The target is the co-chaperone DjlA N-terminal domain-containing protein from Bacteroidota.

Target sequence: MDYQEFFIETGRLFYAVAMADGEVQPSEQSLILDIIRRNLKELESSSDAFGTANAYYTEFEMERLIDFKVEPIEAFNSFVDFATENLSDISPELRLQLLQMAENVAESWNGVEHSEHDLLERLKKTLGVK

Starting nanobody sequence: QVQLVESGGGLVQAGGSLRLSCAVSGRTVRRYDTGWFRQAPGKEREFVAGIGAYGSRTYVADSAKGRFTISRDNAKNSVYLQMDSLKPEDTALYYCAAVLALPGGDPDNPGNYAYWGQGTQVTVSS

Predicted structure:
Amino acid sequence: MDYQEFFIETGRLFYAVAMADGEVQPSEQSLILDIIRRNLKELESSSDAFGTANAYYTEFEMERLIDFKVEPIEAFNSFVDFATENLSDISPELRLQLLQMAENVAESWNGVEHSEHDLLERLKKTLGVK
Amino acid sequence: QVQLVESGGGLVQAGGSLRLSCAVSGRTVRRYDTGWFRQAPGKEREFVAGIGAYGSRTYVADSAKGRFTISRDNAKNSVYLQMDSLKPEDTALYYCAAVLALPGGDPDNPGNYAYWGQGTQVTVSS
Repeated sequence: MDYQEFFIETGRLFYAVAMADGEVQPSEQSLILDIIRRNLKELESSSDAFGTANAYYTEFEMERLIDFKVEPIEAFNSFVDFATENLSDISPELRLQLLQMAENVAESWNGVEHSEHDLLERLKKTLGVK
Repeated sequence: QVQLVESGGGLVQAGGSLRLSCAVSGRTVRRYDTGWFRQAPGKEREFVAGIGAYGSRTYVADSAKGRFTISRDNAKNSVYLQMDSLKPEDTALYYCAAVLALPGGDPDNPGNYAYWGQGTQVTVSS
């Protein structure tokens, strides 16, 4: 698995979950990025394979998606395609960490709405997490 | 592995049209920023048109504006370059290129693309 690709697609996932219930204003962008930085920092601390430099790909991709006003479902489907193509390379531990991080992003931004709930259930199925 | 295969090139009279196809295998095309480049004999490879991942955002080089249109068909996992009002100056080998995310969103630099096809020849007769 290419870890640069993994972090880019993780940015697409987090964008989709954050934006599922509406647009993020420019003033709100930094708050969402802070939530993501905190979650990625925990992931980086728990695995030497990722290295600190790789996590910035997630942030840069999210900024790009916000600037381009990409539809949340398009970004989500990109992650689903990536995860499906690479599932055997994503350890069970990493799958649970990804789900937890996506849930943290959804809850931190006005709680979990119905649209975010549907995305999180699709994520569980994609990753094979019970 | 990502593989890109161009098709649709050929010989056409000036003023005519061609549609180039870039078939993508091994990966889902909507995940990638994709571009068309061309190279005439003795010249450097130059950007023609690009389409962003998940994308409605397109870019067309000044030399092709109003004449060329880029599109993507996710069901066929393909990117297309529709070339209208062709000129002898459009004669070149046309390449499809892809990368997961363009650095800084810059479509013009061939060094930013990770995957390349073999090319398809377009020849425009006067």

Every structure and every judgement of binding below comes from computation; none has been measured in an experiment.

The first variant changes L to W at position 100, in CDR3. In the parent sequence, meaning the best design so far and here the starting one, L100 packs against E5, I8 and R12 on a target helix, and its backbone hydrogen-bonds to R12. The substitution is predicted to leave binding about unchanged, so L100 stays. W100 keeps the backbone hydrogen bond and packs on D2, Q4, E5 and I8. Elsewhere, the binder's Y32 gains a hydrogen bond to E5 while Y54 loses one to R12. The larger aromatic ring probably trades one set of contacts for another of similar value.

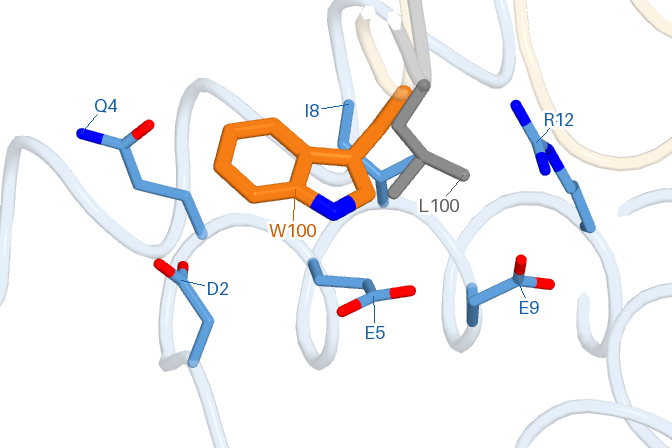
L100W, with the old side chain in gray, the new one in orange and target residues including E5, I8 and R12 in blue. In every panel, a dashed line is a polar contact in that particular model; the text follows the consensus of the predictions, so the two can differ.

The next variant replaces R with I at position 31, in CDR1. R31 sits among acidic target residues: it forms salt bridges with E5, E9 and E85, packs on S78, D81 and F82, and hydrogen-bonds to R12 through its backbone. The substitution is predicted to impair binding severely, and R31 is kept. The model gives no reliable placement for the variant, so its contacts cannot be read. The likely reason is charge: isoleucine is uncharged and cannot form salt bridges with the three glutamates.

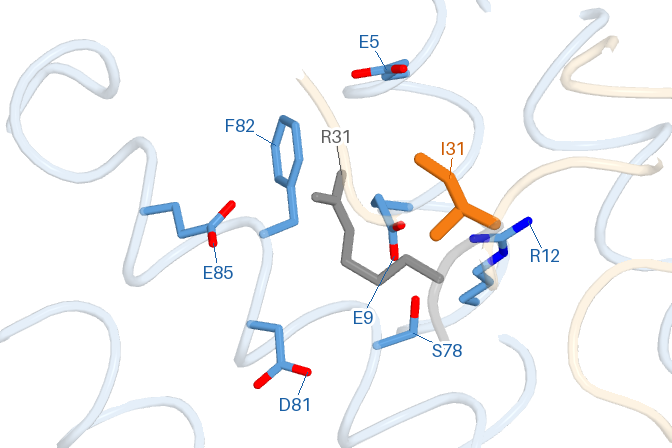
R31I, shown with target residues E5, E9, E85 and others around them.

Position 31 is then changed from R to V, again from the starting sequence and so with the same contacts at stake. Valine is smaller than isoleucine but equally uncharged. Binding is again predicted to be much impaired, and the parent sequence stands. No trustworthy pose emerges here either. The result fits the same inference, that a hydrophobic side chain cannot replace a positive charge facing E5, E9 and E85.

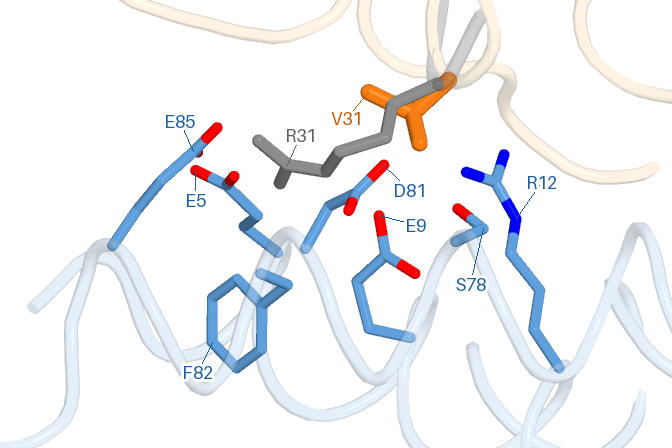
R31V, laid onto the parent's pose, with target residues E5, E9, R12 and E85 among those drawn.

A double variant follows, with R to S at position 30 in CDR1 and R to S at position 57 in CDR2. R30 packs on N77 and forms a salt bridge with D81; R57 packs on F68. Together the substitutions are predicted to impair binding by a wide margin, and neither is carried forward. The interface is no longer modelled with confidence. Serine is short and uncharged, so losing the salt bridge to D81 may contribute, but the pair does not show how much each position matters.

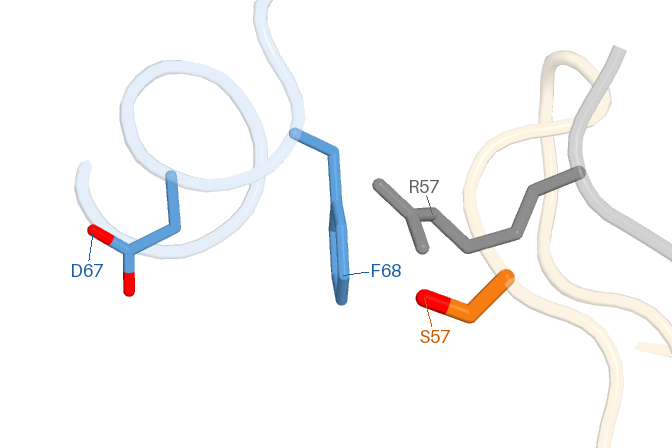
R57S, one of the two substitutions, beside target residues D67 and F68.

Another CDR1 position comes next: T to S at position 28. T28 packs on D81 and hydrogen-bonds to E85 through both its side chain and its backbone. This substitution is predicted to improve binding, and S28 enters the parent sequence. The serine side chain now hydrogen-bonds to D81 and still packs on it, while the backbone bond to E85 remains. Serine keeps the hydroxyl group but is smaller than threonine, which may let it sit more favorably beside D81.

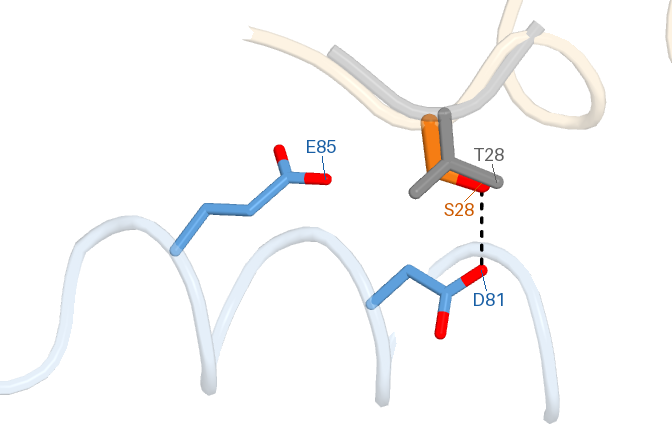
T28S, with target residues D81 and E85.

Two substitutions are then made together: A to M at position 53 in CDR2, and P to Y at position 103 in CDR3. A53 has no steady contact with the target, and P103 only grazes F60. The pair is predicted to improve binding, and both are carried forward. M53 now packs on R12, where the binder's Y54 no longer does, and Y103 packs on I8, Y57, F60 and E61. Larger side chains plausibly bury more surface here, and an aromatic one suits a site containing Y57 and F60, though the two contributions cannot be separated.

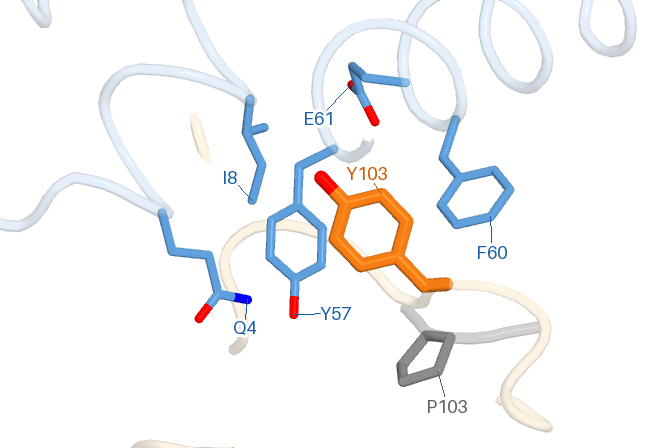
P103Y, with target residues I8, Y57, F60 and E61 among those drawn.

Position 100 is revisited with L to V. In the current parent sequence, L100 packs on E5 and I8 and keeps its backbone hydrogen bond to R12. Predicted binding hardly moves, and leucine is retained. V100 reproduces all of these contacts. Valine is a little smaller but also hydrophobic, which probably explains why so little changes.

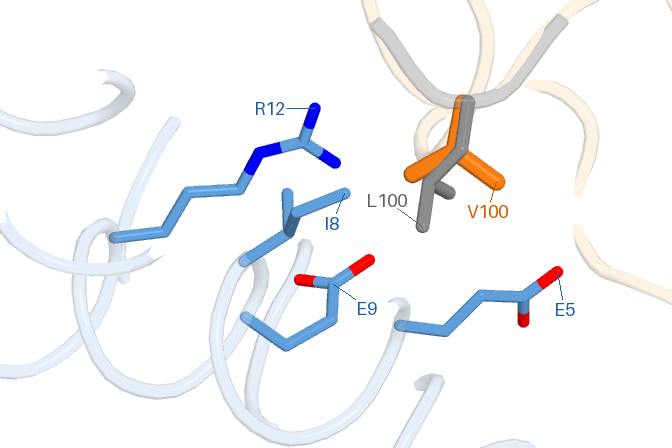
L100V, with target residues E5, I8, E9 and R12.

The following variant combines R to I at position 31 with R to K at position 57. R31 still forms its salt bridges with E5, E9 and E85, its backbone hydrogen bond to R12, and its packing on S78, D81 and F82; R57 packs on F68. Binding is predicted to suffer badly, and both arginines stay. The model again settles on no dependable pose. Since R31I alone has a similarly large effect in the starting sequence, the lost charge at 31 may well be enough, and the effect of lysine at 57 remains unknown.

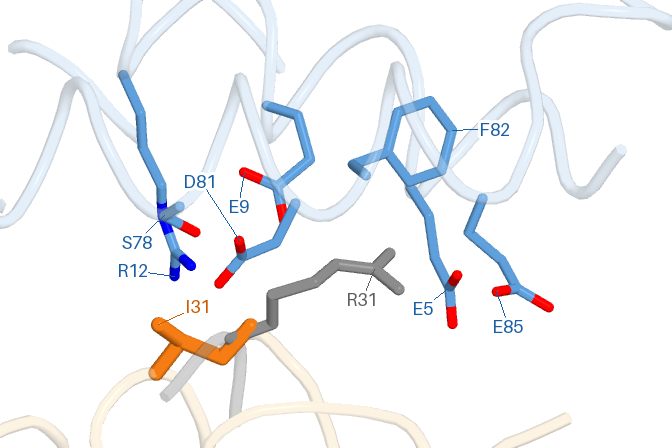
R31I from the double variant, with target residues E5, E9, R12 and E85 among those drawn.

Two neighboring CDR3 glycines change next: G to L at position 104 and G to E at position 105. Neither glycine has a steady contact with the target. The pair is predicted to improve binding, and both substitutions join the parent sequence. Yet L104 and E105 make no steady target contacts either. The contacts therefore do not explain the gain, and the pair does not show which residue is responsible.

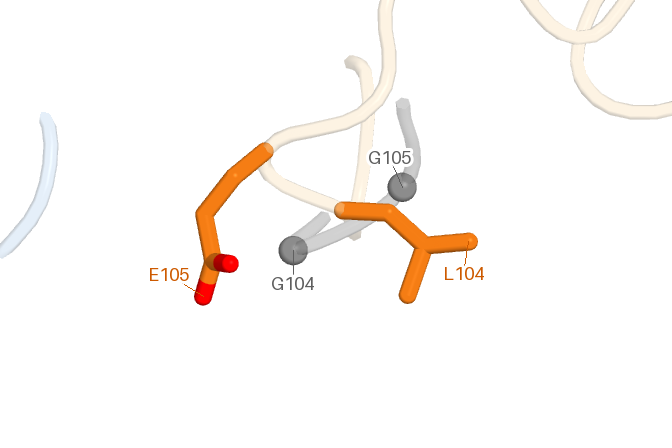
G104L and G105E, with no target residue close enough to be drawn.

The next variant pairs D to S at position 33, in CDR1, with L to Y at position 100. D33 forms a salt bridge with the target's R64, while L100 packs on E5 and I8 and hydrogen-bonds to R12 through its backbone. Together they are predicted to impair binding, and the parent sequence is unchanged. S33 makes no steady contact. Y100 packs on E5, I8 and E9 and hydrogen-bonds to E9, but the whole pose shifts: R27 and R30 gain salt bridges with D2 and E85, and S28 exchanges its contacts with D81 and its backbone bond to E85 for a side-chain hydrogen bond to E85. Losing the negative charge opposite R64 is a plausible cost, but the pair leaves the blame undivided.

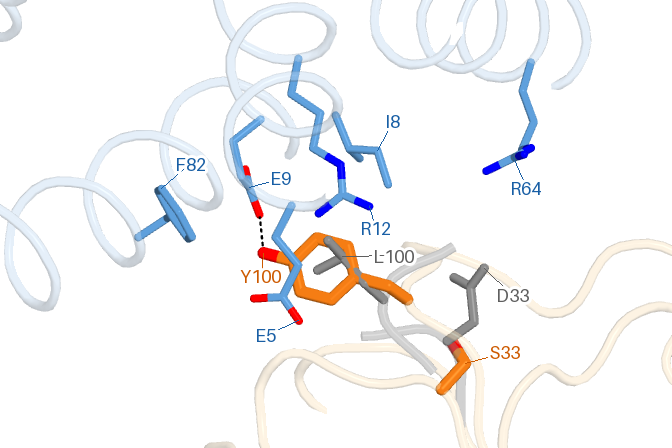
L100Y and D33S, with target residues E5, I8, E9 and R64 among those drawn.

Position 33 is now tested alone, with D to N. The residue at stake is again the aspartate that forms a salt bridge with R64. Binding is predicted to be strongly impaired, and D33 remains. No pose can be assigned with confidence. Asparagine is close to aspartate in size but carries no charge, so the loss of the salt bridge is the likeliest cause.

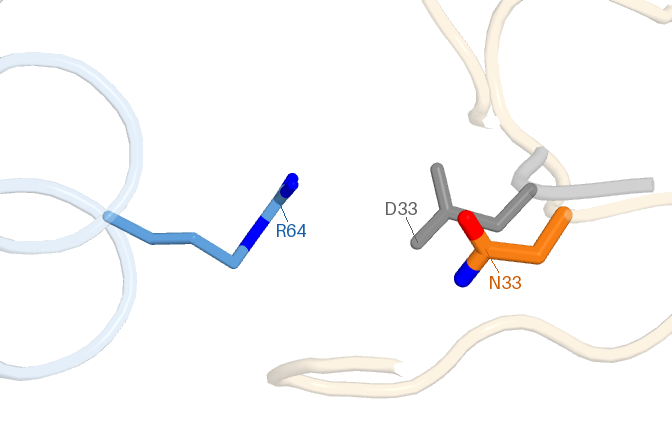
D33N, with target residue R64.

L to Y at position 100 is likewise tried alone. L100 contributes packing on E5 and I8 and a backbone hydrogen bond to R12. The substitution is predicted to impair binding greatly, and leucine stays. Y100 packs on E5, I8 and E9 and adds a hydrogen bond to E9, but the backbone bond to R12 is absent. On contacts alone the size of the loss is surprising; one possibility is that the polar hydroxyl fits poorly at a position where hydrophobic L, V and W are all tolerated.

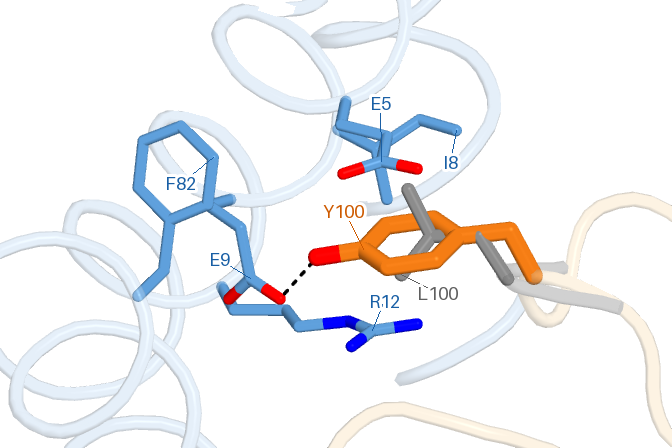
L100Y, with target residues E5, I8, E9 and R12 among those drawn.

The same L to Y at position 100 is then combined with G to L at position 52, in CDR2. G52 has no steady target contact, and L100 has the contacts just described. The combination is predicted to impair binding, so neither substitution is kept. L52 packs on F68, and Y100 makes its contacts with E5, I8 and E9 while keeping the backbone bond to R12. Y54 gains packing on N77 and S78 and a hydrogen bond to the backbone of N77, but S28 loses its packing on D81 and its backbone bond to E85, and R30 loses a salt bridge with E74. Weaker contacts with these acidic residues may outweigh the gains.

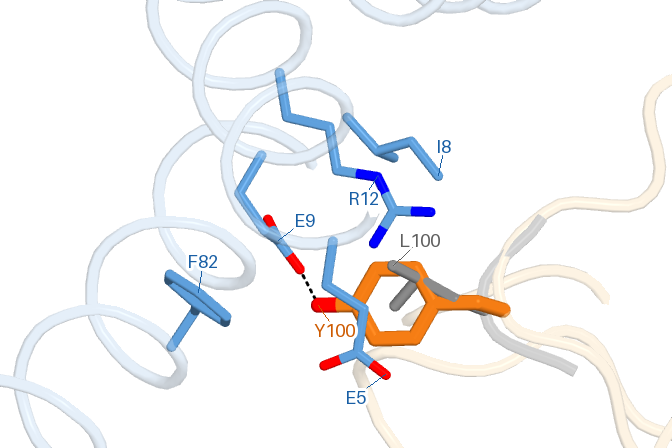
L100Y from the variant that also carries G52L, with target residues E5, I8, E9 and R12 among those drawn.

Y at position 100 appears once more, this time with N to D at position 109, also in CDR3. L100 has its usual contacts with E5, I8 and R12, whereas N109 has no steady contact with the target. Predicted binding falls sharply, and the parent sequence is kept. Y100 again packs on E5, I8 and E9 and hydrogen-bonds to E9, without the backbone bond to R12. D109 touches nothing steadily, and R31 loses its packing on S78 and D81. L100Y alone is already very unfavorable, so this variant says little about D109.

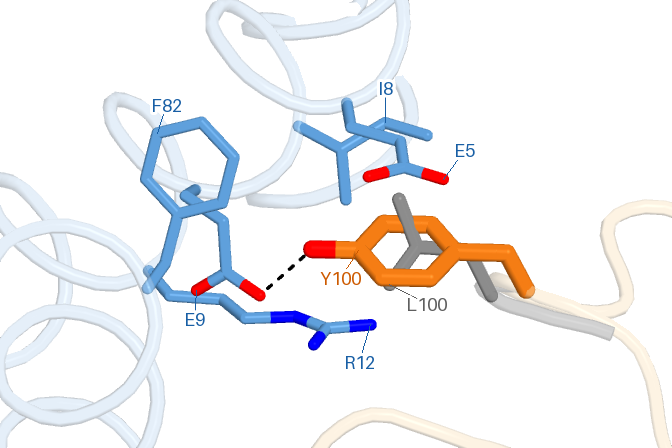
L100Y from the variant that also carries N109D, with target residues E5, I8, E9 and R12 among those drawn.

Attention returns to CDR1 with R to G at position 30, joined by Y to F at position 115 in CDR3. In the current parent sequence, R30 forms salt bridges with E74 and D81 and packs on N77 and S78; Y115 has no steady target contact. The pair is predicted to impair binding heavily, and both original residues remain. The variant has no reliably modelled interface. Glycine has no side chain with which to reach E74 or D81, which makes R30 the likelier source of the loss, though Y115F is not tested separately.

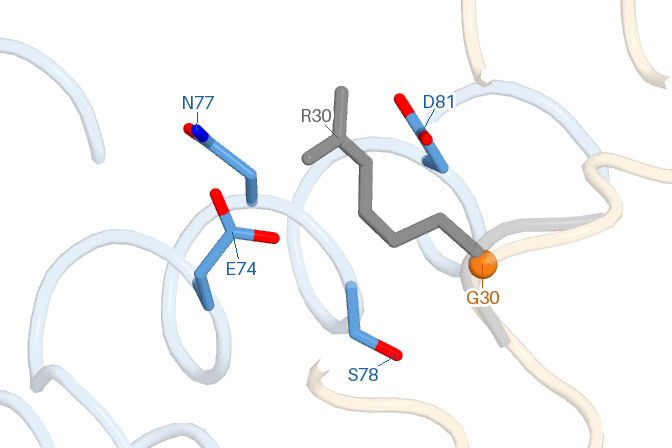
R30G, laid onto the parent's pose, with target residues E74, N77, S78 and D81.

Two tyrosines are then replaced together: Y to W at position 32 in CDR1, and Y to H at position 59 in CDR2. Both sit at the edge of the interface, Y32 lightly touching E5 and Y59 lightly touching F68. Binding is predicted to be impaired, and the tyrosines stay. W32 still has only a slight contact with E5, H59 has none that lasts, and R30 loses its salt bridge with E74. That lost charge pairing may matter, but the two substitutions cannot be told apart.

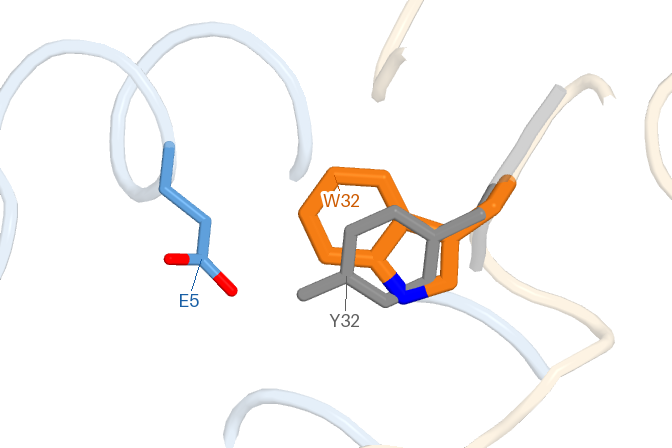
Y32W, with target residue E5.

G to L at position 52 is also examined by itself. G52 again starts without a steady target contact. The substitution is predicted to impair binding, and glycine is retained. L52 does pack on F68, so a new hydrophobic contact is not enough to help here, and the contacts do not show what is lost in exchange.

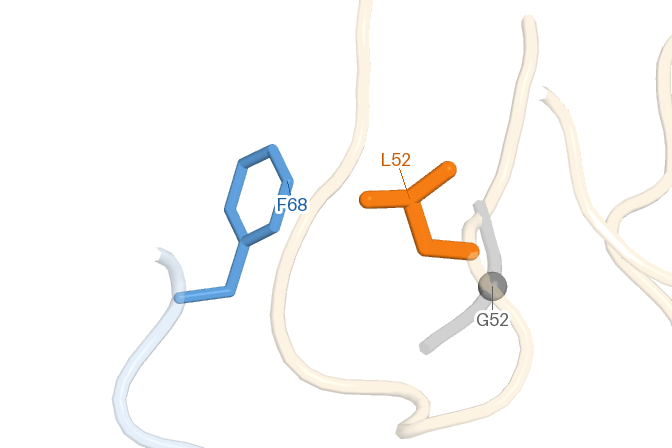
G52L, with target residue F68.

The best design overall is therefore the parent sequence carrying T28S, A53M, P103Y, G104L and G105E, and its binding is predicted to be far better than that of the starting sequence.

Final nanobody sequence: QVQLVESGGGLVQAGGSLRLSCAVSGRSVRRYDTGWFRQAPGKEREFVAGIGMYGSRTYVADSAKGRFTISRDNAKNSVYLQMDSLKPEDTALYYCAAVLALYLEDPDNPGNYAYWGQGTQVTVSS

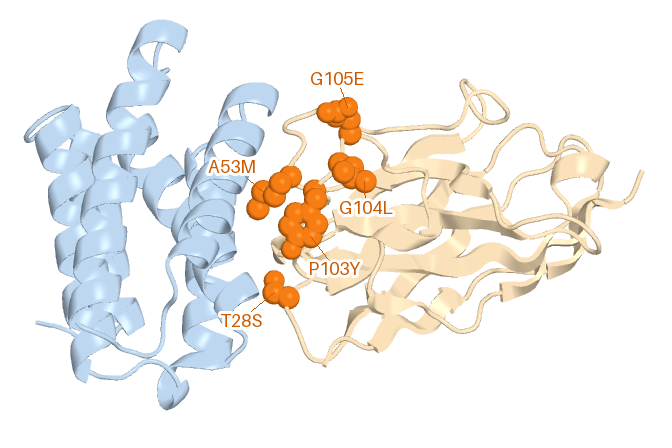
The whole final complex, with the target in pale blue, the binder in pale orange and the side chains that differ from the start as orange spheres.

What the predictions favor, above all, is a binder that matches the target's charges. Position 31 calls for arginine facing E5, E9 and E85: both hydrophobic replacements tried there are strongly unfavorable. Position 33 calls for a negative charge opposite R64, since even the similarly sized asparagine fails. Arginine at position 30, near E74 and D81, also looks valuable, although it is only ever replaced alongside another residue. At position 28, a small side chain with a hydroxyl group suits the neighborhood of D81 and E85, with serine favored over threonine.

Hydrophobic contacts complete the interface. Position 100, against E5 and I8, accepts leucine, valine or, at least in the starting sequence, tryptophan, but every variant with tyrosine there is predicted to be worse. Methionine at 53 and tyrosine at 103 are favored as a pair, reaching R12 and the patch around Y57 and F60. Leucine at 104 and glutamate at 105 are also favored together, for reasons the contacts do not reveal. Glycine is best left at position 52, where added bulk touches F68 without benefit. The separate roles of R57, Y32 and Y59 remain open. The main things to avoid are removing a charge that already has a partner on the target, and assuming that any new contact must help.